The target was FAD assembly factor SdhE from Hyphomicrobiales.

Target sequence: MTTLDADAVRRRKISFRAWHRGTREMDLIMGRFADAELASLDAAALDSFEALMEQPDPDLYKWVSGEAPVPPDVDAAFLARIRDFHANSGALRG

Starting minibinder sequence: DDFERIYRRQRRLLVRLFRSAGGGNPELARKLNRKLQKAYDDVKRNPGDREAQRKFQRSMNSVFDEILDQQ

Predicted starting complex, target first:
Amino acid sequence: MTTLDADAVRRRKISFRAWHRGTREMDLIMGRFADAELASLDAAALDSFEALMEQPDPDLYKWVSGEAPVPPDVDAAFLARIRDFHANSGALRG
Amino acid sequence: DDFERIYRRQRRLLVRLFRSAGGGNPELARKLNRKLQKAYDDVKRNPGDREAQRKFQRSMNSVFDEILDQQ
């Protein structure tokens, strides 16, 4: 498998995880962000997105919505990017 | 509670994905269902345990990776 093939596989797996969460709300939050932003993320941002996909849906929801503080071992800047995407697009109306 | 709803949704999704992917690997489907069930049982036995919850999510991600690797 070449480096370009591996990158494409990595992004496809991230996109799949983002759209197949355990709740519809989290599908929309993560999946719509992935559809819009995933292709333009650099390697460090991909690392952050992959790490977020390992977190439970209830935690992710509270962090993105601002209901709970982001723990120090979670990339708060990347979470803020997801939050800002939805605030600017109006996708979190509800 | 929340994880019961998540588990049921993910089980239904798993069934759909194997049906869509040709449905020709029942051994893999059975293996992945057992993995998901075991991870869910751990969450159910330890309600509120964030490590168990993260492990469940990692198991789900692994299941998705294996499905995509079949394609």

All structures here were predicted, and every effect on binding was judged by computation rather than measured.

## Variant 1

We began with two binder mutations, Gln10 to Ser and Phe64 to Gly. Gln10, on helix 1, hydrogen-bonded to the target's backbone at His20 and Arg21 and touched Gly22. Phe64, on helix 3, lay against the target's Phe16 and His20.

Predicted engagement with the target faded, so the starting design remained the parent, the best design so far. Ser10 only grazed the target's Gly22, and Gly64 hardly reached its Phe16. Lost hydrogen bonds, lost aromatic packing or both could have been responsible.

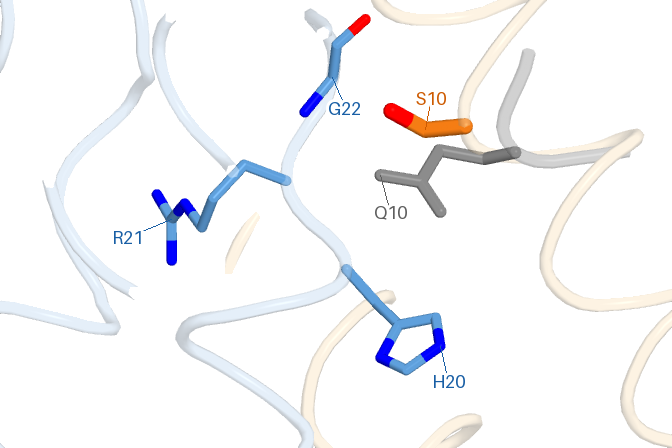
Gln10 to Ser beside the target's His20, Arg21 and Gly22, with the old side chain gray, the new one orange and target residues blue. Only one of the repeated predictions is pictured each time, with dashes for its possible hydrogen bonds; the text follows the consensus of the predictions, so the two can differ.

## Variant 2

Next came Asp2 to Pro, Leu13 to Ile and Phe64 to Tyr. Asp2 had no steady partner, Leu13 touched the target's His20, and Phe64 covered its Phe16 and His20.

Predicted affinity rose, and this variant became the parent. Tyr64 kept the aromatic contacts, while Pro2 brushed the target's Pro58 and Ile13 skimmed its His20 and Arg21. The binder's Gln57, Ile67 and Leu68 also picked up the target's Pro56, Phe16 and Arg12, respectively. Helix 3 may have settled more snugly, though no single mutation could take the credit.

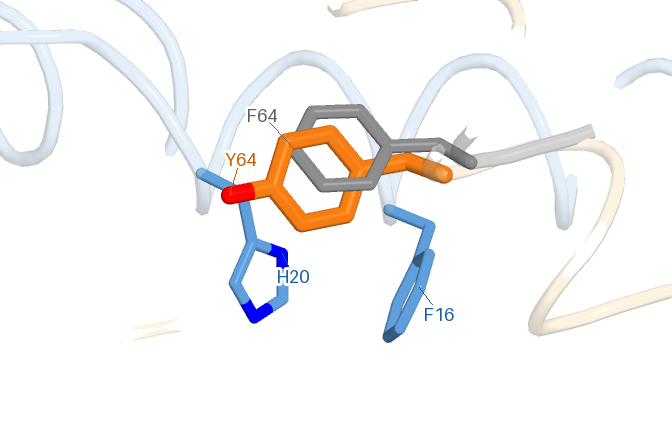
Phe64 to Tyr beside the target's Phe16 and His20.

## Variant 3

This variant combined Arg9 to Leu, Arg54 to Tyr and Asn61 to Ser. From helix 1, Arg9 formed a salt bridge with the target's Asp27, hydrogen-bonded to its Arg21 backbone and touched its Thr23. From helix 3, Arg54 rested on the target's Pro56, while Asn61 met its Arg17 and hydrogen-bonded to its Met53 backbone.

The variant was expected to bind far more weakly than the parent and was dropped. Leu9 touched only the target's Gly22, Tyr54 shifted to its Glu54, and Ser61 kept only its Arg17. The binder's Gln10 also lost its backbone hydrogen bonds. New ones from Gln57 and Tyr64 apparently could not replace so much polar bonding.

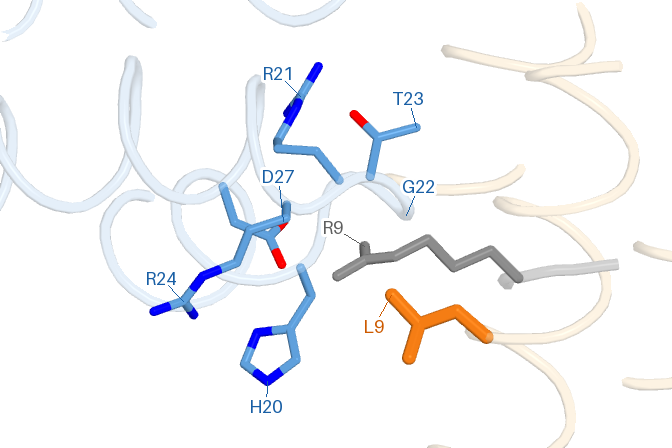
Arg9 to Leu beside the target's His20 through Arg24 and Asp27.

## Variant 4

Here the mutations were Phe3 to Tyr and Arg9 to Ser. Phe3, early in helix 1, sat against the target's Pro56 and Pro58, and Arg9 reached its Arg21, Thr23 and Asp27.

The pair sharply impaired modelled binding, so the parent stayed. Tyr3 retained the proline contacts. Ser9 hydrogen-bonded to the target's Gly22 backbone, but a short, neutral side chain cannot form a salt bridge. That seemed the likelier cost, although the binder's Ile6, Ile67 and Leu68 also lost packing.

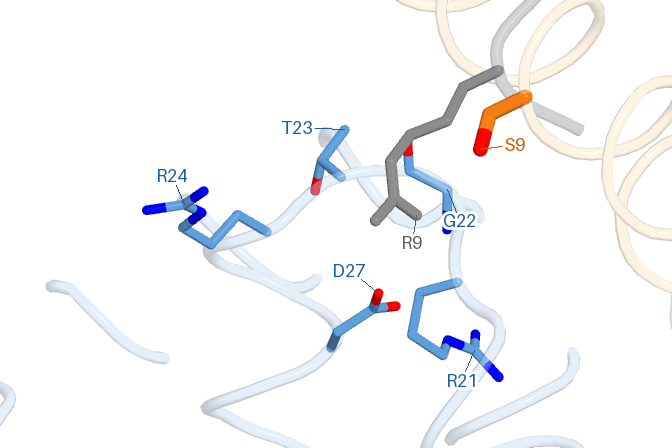
Arg9 to Ser near the target's Arg21, Gly22, Thr23 and Asp27.

## Variant 5

Staying on helix 1, we came to Arg9 to Asp and Ile13 to Val. Arg9 paired with the target's Asp27, while Ile13 lay at the fringe of its His20 and Arg21.

Computed engagement faded greatly, and neither mutation was kept. Val13 did contact the target's His20, but Asp9 scarcely reached its Gly22. Putting a negative charge where a positive one had complemented the target's Asp27 plausibly removed an attraction, and may have added repulsion.

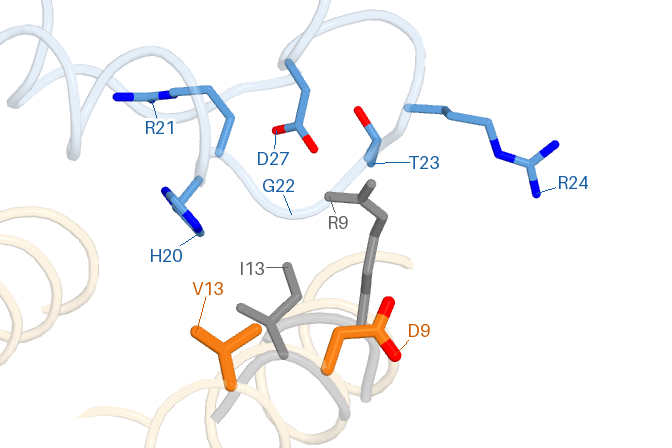
Arg9 to Asp and Ile13 to Val near the target's His20, Arg21, Gly22 and Asp27.

## Variant 6

Near the end of helix 3 came Ile67 to Tyr and Leu68 to Val. Ile67 touched the target's Phe16, and Leu68 spanned its Arg12, Lys13 and Phe16.

Predicted affinity rose relative to the parent, and both mutations were carried forward. Tyr67 met the target's Phe16, and Val68 kept its Lys13 and Phe16. The binder's Arg9 gained contact with the target's Gly22, while Gln10 lost its hydrogen bond to the target's Arg21. Another aromatic ring may have suited Phe16, but the mutations were not tested apart.

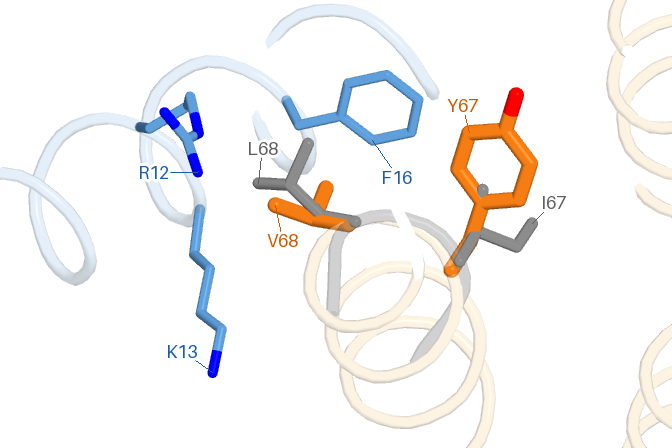
Ile67 to Tyr and Leu68 to Val beside the target's Arg12, Lys13 and Phe16.

## Variant 7

The new parent received Arg9 to Gln, Asn25 to Leu in a loop, and Gln37 to Arg on helix 2. Of the old residues, only Arg9 steadily contacted the target, at Arg21, Gly22, Thr23 and Asp27.

Weaker binding was expected, and the parent stood. Gln9 kept only the target's Gly22, which the binder's Ile6 and Gln10 no longer touched. Leu25 and Arg37 found no lasting partners, so suspicion fell on the loss of arginine's charge and reach at position 9.

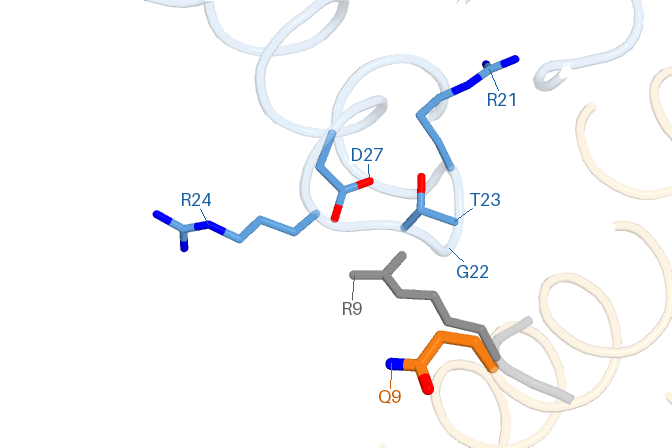
Arg9 to Gln beside the target's Arg21 through Arg24 and Asp27.

## Variant 8

Then came Gly24 to Glu in a loop, Lys38 to Ala on helix 2 and Glu51 to Ala on helix 3. None of these binder residues had a steady contact with the target.

Together they made essentially no difference to predicted binding, and the parent was retained. The replacements made no steady contacts either, which probably explained why they were tolerated.

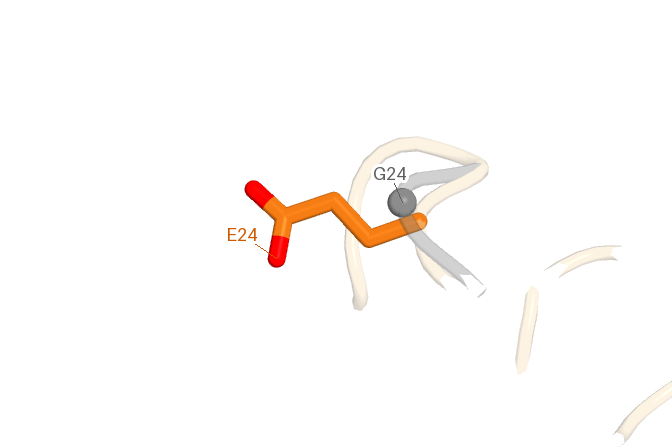
Gly24 to Glu, with no target residue close enough to be drawn.

## Variant 9

Arg9 to Gln returned, now with Lys31 to Arg. Arg9 linked the target's Arg21 backbone and Asp27, whereas Lys31, on helix 2, had no regular partner on the target.

Modelled engagement weakened, leaving the parent in place. Arg31 stayed out of the interface, and Gln9 again touched only the target's Gly22. The binder's Gln10 and Gln57 gained hydrogen bonds to the target's backbone, but these seemingly did not make up for the missing salt bridge.

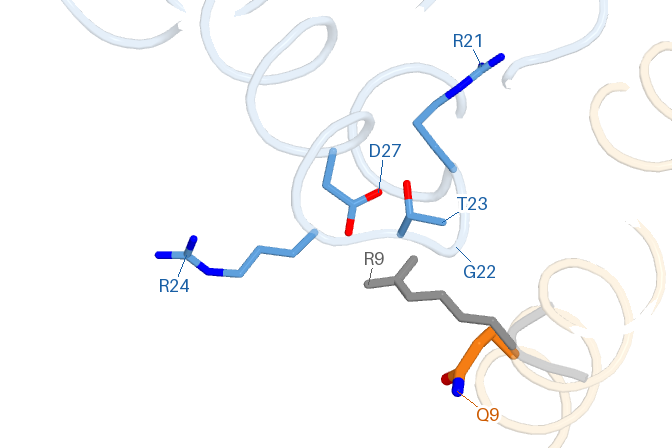
Arg9 to Gln near the target's Arg21, Gly22, Thr23 and Asp27.

## Variant 10

This time Arg9 to Gln came with Lys38 to Ala. Arg9 held the target's Asp27 and its loop from Arg21 to Thr23, and Lys38 lay outside the interface.

Computed affinity fell, and the variant was set aside. Gln9 once more retained just the target's Gly22, and Ala38 had no steady contact. Because Lys38 to Ala had already appeared in a neutral variant, the evidence pointed strongly to position 9.

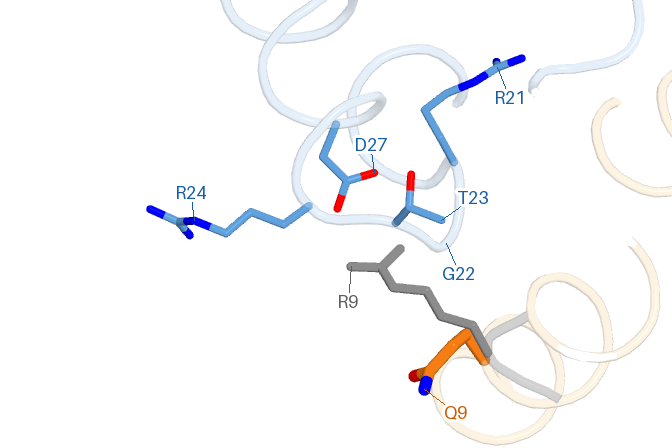
Arg9 to Gln with the target's Arg21 through Arg24 and Asp27.

## Variant 11

The next pair was Gln37 to Arg on helix 2 and Met60 to Ala on helix 3. Neither old residue consistently touched the target.

This variant was expected to bind much more weakly, so the parent stayed. Neither replacement contacted the target steadily, yet helix 1 changed partners. Ile6 traded the target's Pro58 for its Asp57, and Arg9 traded packing at the target's Gly22 and Thr23 for its His20. Direct contacts did not explain the result. Met60 may have supported the binder's own fold, but that remained a guess.

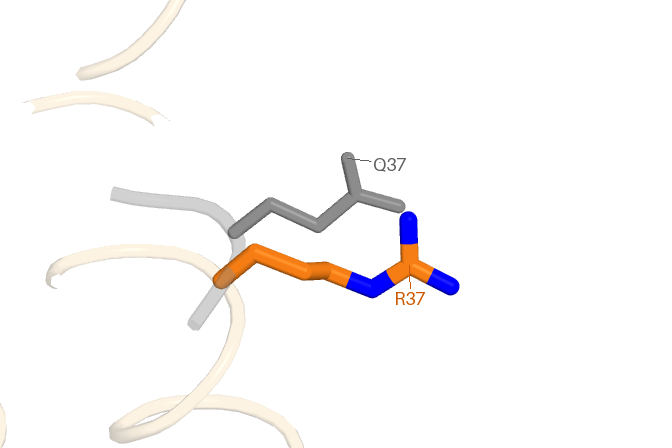
Gln37 to Arg, with no target residue near enough to show.

## Variant 12

Early in helix 3, the mutations were Arg50 to Asn and Arg54 to Val. Arg50 formed a salt bridge with the target's Asp59, and Arg54 leaned on its Pro56.

The pair impaired predicted binding and was not kept. Val54 still met the target's Pro56, but Asn50 only brushed its Pro56 and Asp59, and the binder's Phe3 and Ile6 lost their proline contacts. These losses probably outweighed a new salt bridge from the binder's Arg58 to the target's Glu54.

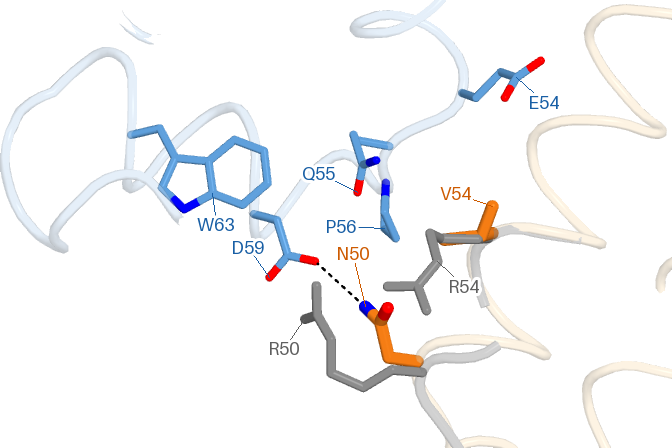
Arg50 to Asn and Arg54 to Val near the target's Glu54, Pro56 and Asp59.

## Variant 13

Back on helix 1, we had Arg9 to Lys and Leu17 to Gly. Arg9 engaged the target's Asp27 and the loop around its Gly22, while Leu17 rested against its Phe16.

Predicted engagement dropped steeply, and the parent was unchanged. Lys9 reproduced arginine's contacts, salt bridge included, whereas Gly17 lost hold of the target. Glycine removes hydrophobic surface and tends to loosen helices, making it the likelier cause, although a cost from lysine could not be excluded.

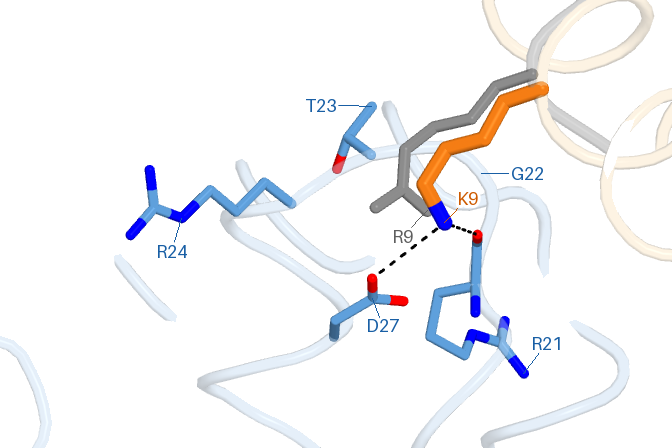
Arg9 to Lys beside the target's Arg21, Gly22, Thr23 and Asp27.

## Variant 14

This variant carried Arg9 to Gln, Ser62 to Ala and Tyr64 to Gly. Arg9 paired with the target's Asp27, Ser62 on helix 3 had no steady partner, and Tyr64 lay across the target's Phe16 and His20.

Modelled affinity fell below that of the parent, which was retained. Gln9 met only the target's Gly22, Ala62 remained uninvolved, and Gly64 hardly reached the target's Phe16. Both the lost salt bridge and the missing ring plausibly contributed.

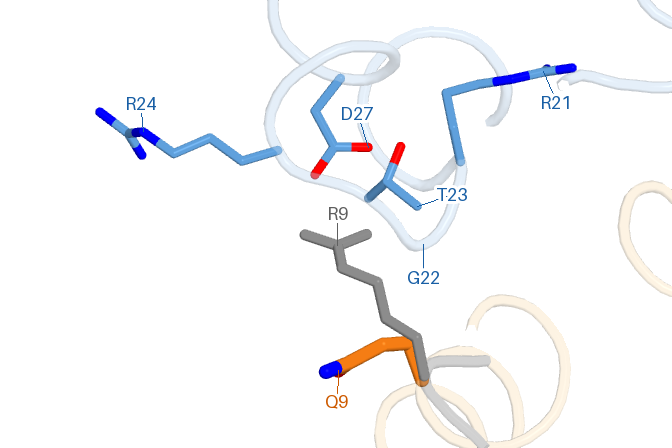
Arg9 to Gln alongside the target's Arg21 through Arg24 and Asp27.

## Variant 15

Next were Leu17 to Val, Arg54 to Lys and Val68 to Leu, the last restoring a starting residue. Leu17 touched the target's Phe16, Arg54 its Pro56, and Val68 its Lys13 and Phe16.

The variant was expected to bind less tightly than the parent and was discarded. Every replacement kept the same partners, and the binder's Gln10 even regained its hydrogen bond to the target's Arg21, so the contacts offered no explanation. Valine's shorter reach or lower helix preference at position 17 might have mattered.

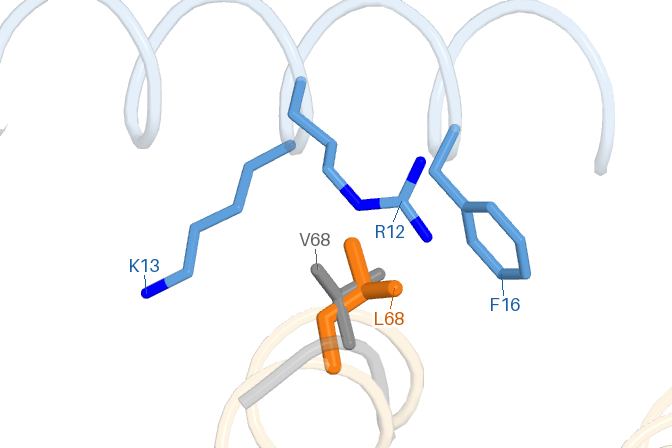
Val68 to Leu beside the target's Arg12, Lys13 and Phe16.

## Variant 16

Here Arg9 to Asn accompanied Gln57 to Arg. Arg9 reached the target's Arg21 through Thr23 and Asp27, while Gln57, on helix 3, lay along its Glu54, Gln55 and Pro56.

The combination impaired computed binding, so the parent stood. Asn9 hydrogen-bonded to the target's Gly22 backbone but lost Asp27. The binder's Arg57 formed a salt bridge with the target's Asp57 and hydrogen-bonded to its Arg21 backbone, close to that residue's positive charge. Repulsion there, and packing lost by the binder's Phe3 and Ile6, may have added to the cost at position 9.

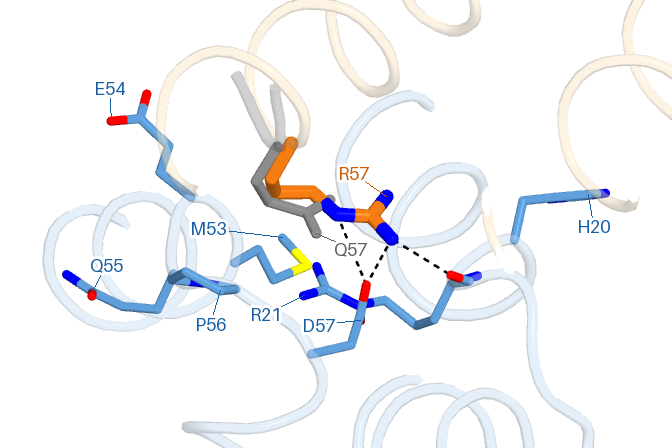
Gln57 to Arg near the target's Arg21, Glu54, Pro56 and Asp57.

## Variant 17

Helix 1 received Phe3 to Ile, Ile6 to Val and Arg9 to Lys. Phe3 covered the target's Pro56 and Pro58, Ile6 touched its Gly22 and Pro58, and Arg9 held its Asp27 and the nearby loop.

Predicted engagement faded greatly, and the mutations were not adopted. Lys9 again preserved arginine's contacts, but Ile3 had no steady partner and Val6 kept only the target's Gly22. Uncovering the prolines was a plausible cause, though lysine may have shared the blame.

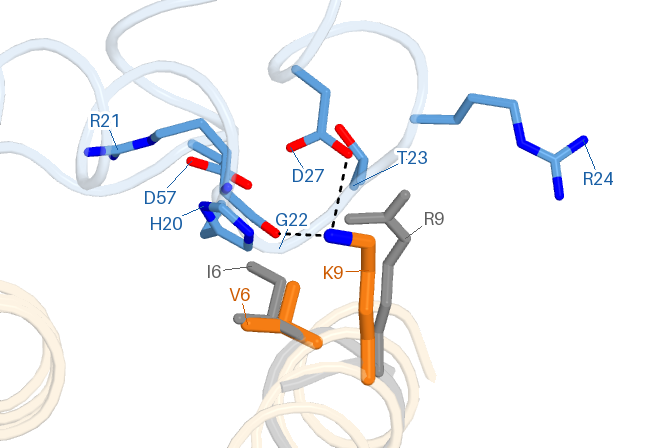
Arg9 to Lys and Ile6 to Val near the target's Arg21, Gly22, Asp27 and Asp57.

## The overall best design

The best design was variant 6, which carried Asp2 to Pro, Leu13 to Ile, Phe64 to Tyr, Ile67 to Tyr and Leu68 to Val. It was predicted to bind better than the start, and its interface was modelled with confidence.

Final sequence: DPFERIYRRQRRILVRLFRSAGGGNPELARKLNRKLQKAYDDVKRNPGDREAQRKFQRSMNSVYDEYVDQQ

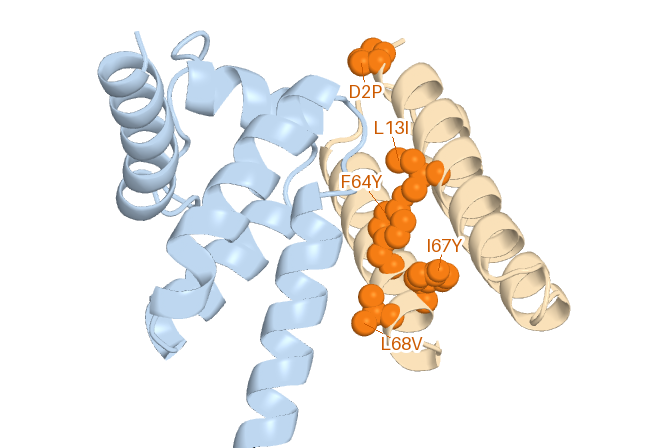
The whole final complex, with the target pale blue, the binder pale orange and side chains that differ from the start as orange spheres.

So what did this target want? On helix 1, the predictions favored arginine at position 9, long and positive enough to reach both the target's Asp27 and its Arg21 backbone. Every variant replacing it fared worse, even with lysine, although all carried other mutations. The predictions also favored bulky hydrophobic residues, Phe3 and Ile6, over the target's patch of Pro56, Pro58 and Gly22.

Around the target's Phe16, the favored arrangement was a hydrophobic and aromatic cluster of the binder's Leu17, Tyr64, Tyr67 and Val68. Helix 3 also matched the target's charges, with Arg50 facing its Asp59, Asp65 its Arg17 and Asp69 its Lys13, though the binder's Asp65 and Asp69 were never varied. Between those ends, the binder's neutral, polar Gln57 and Asn61 met the target's stretch from Met53 to Pro56.

The predictions argued against neutral or acidic residues at binder position 9, glycine at 17 or 64, smaller side chains at 3 and 6, and removing the charge at 50. They also suggested caution in trimming a residue like the binder's Met60 simply because it made no steady contact with the target.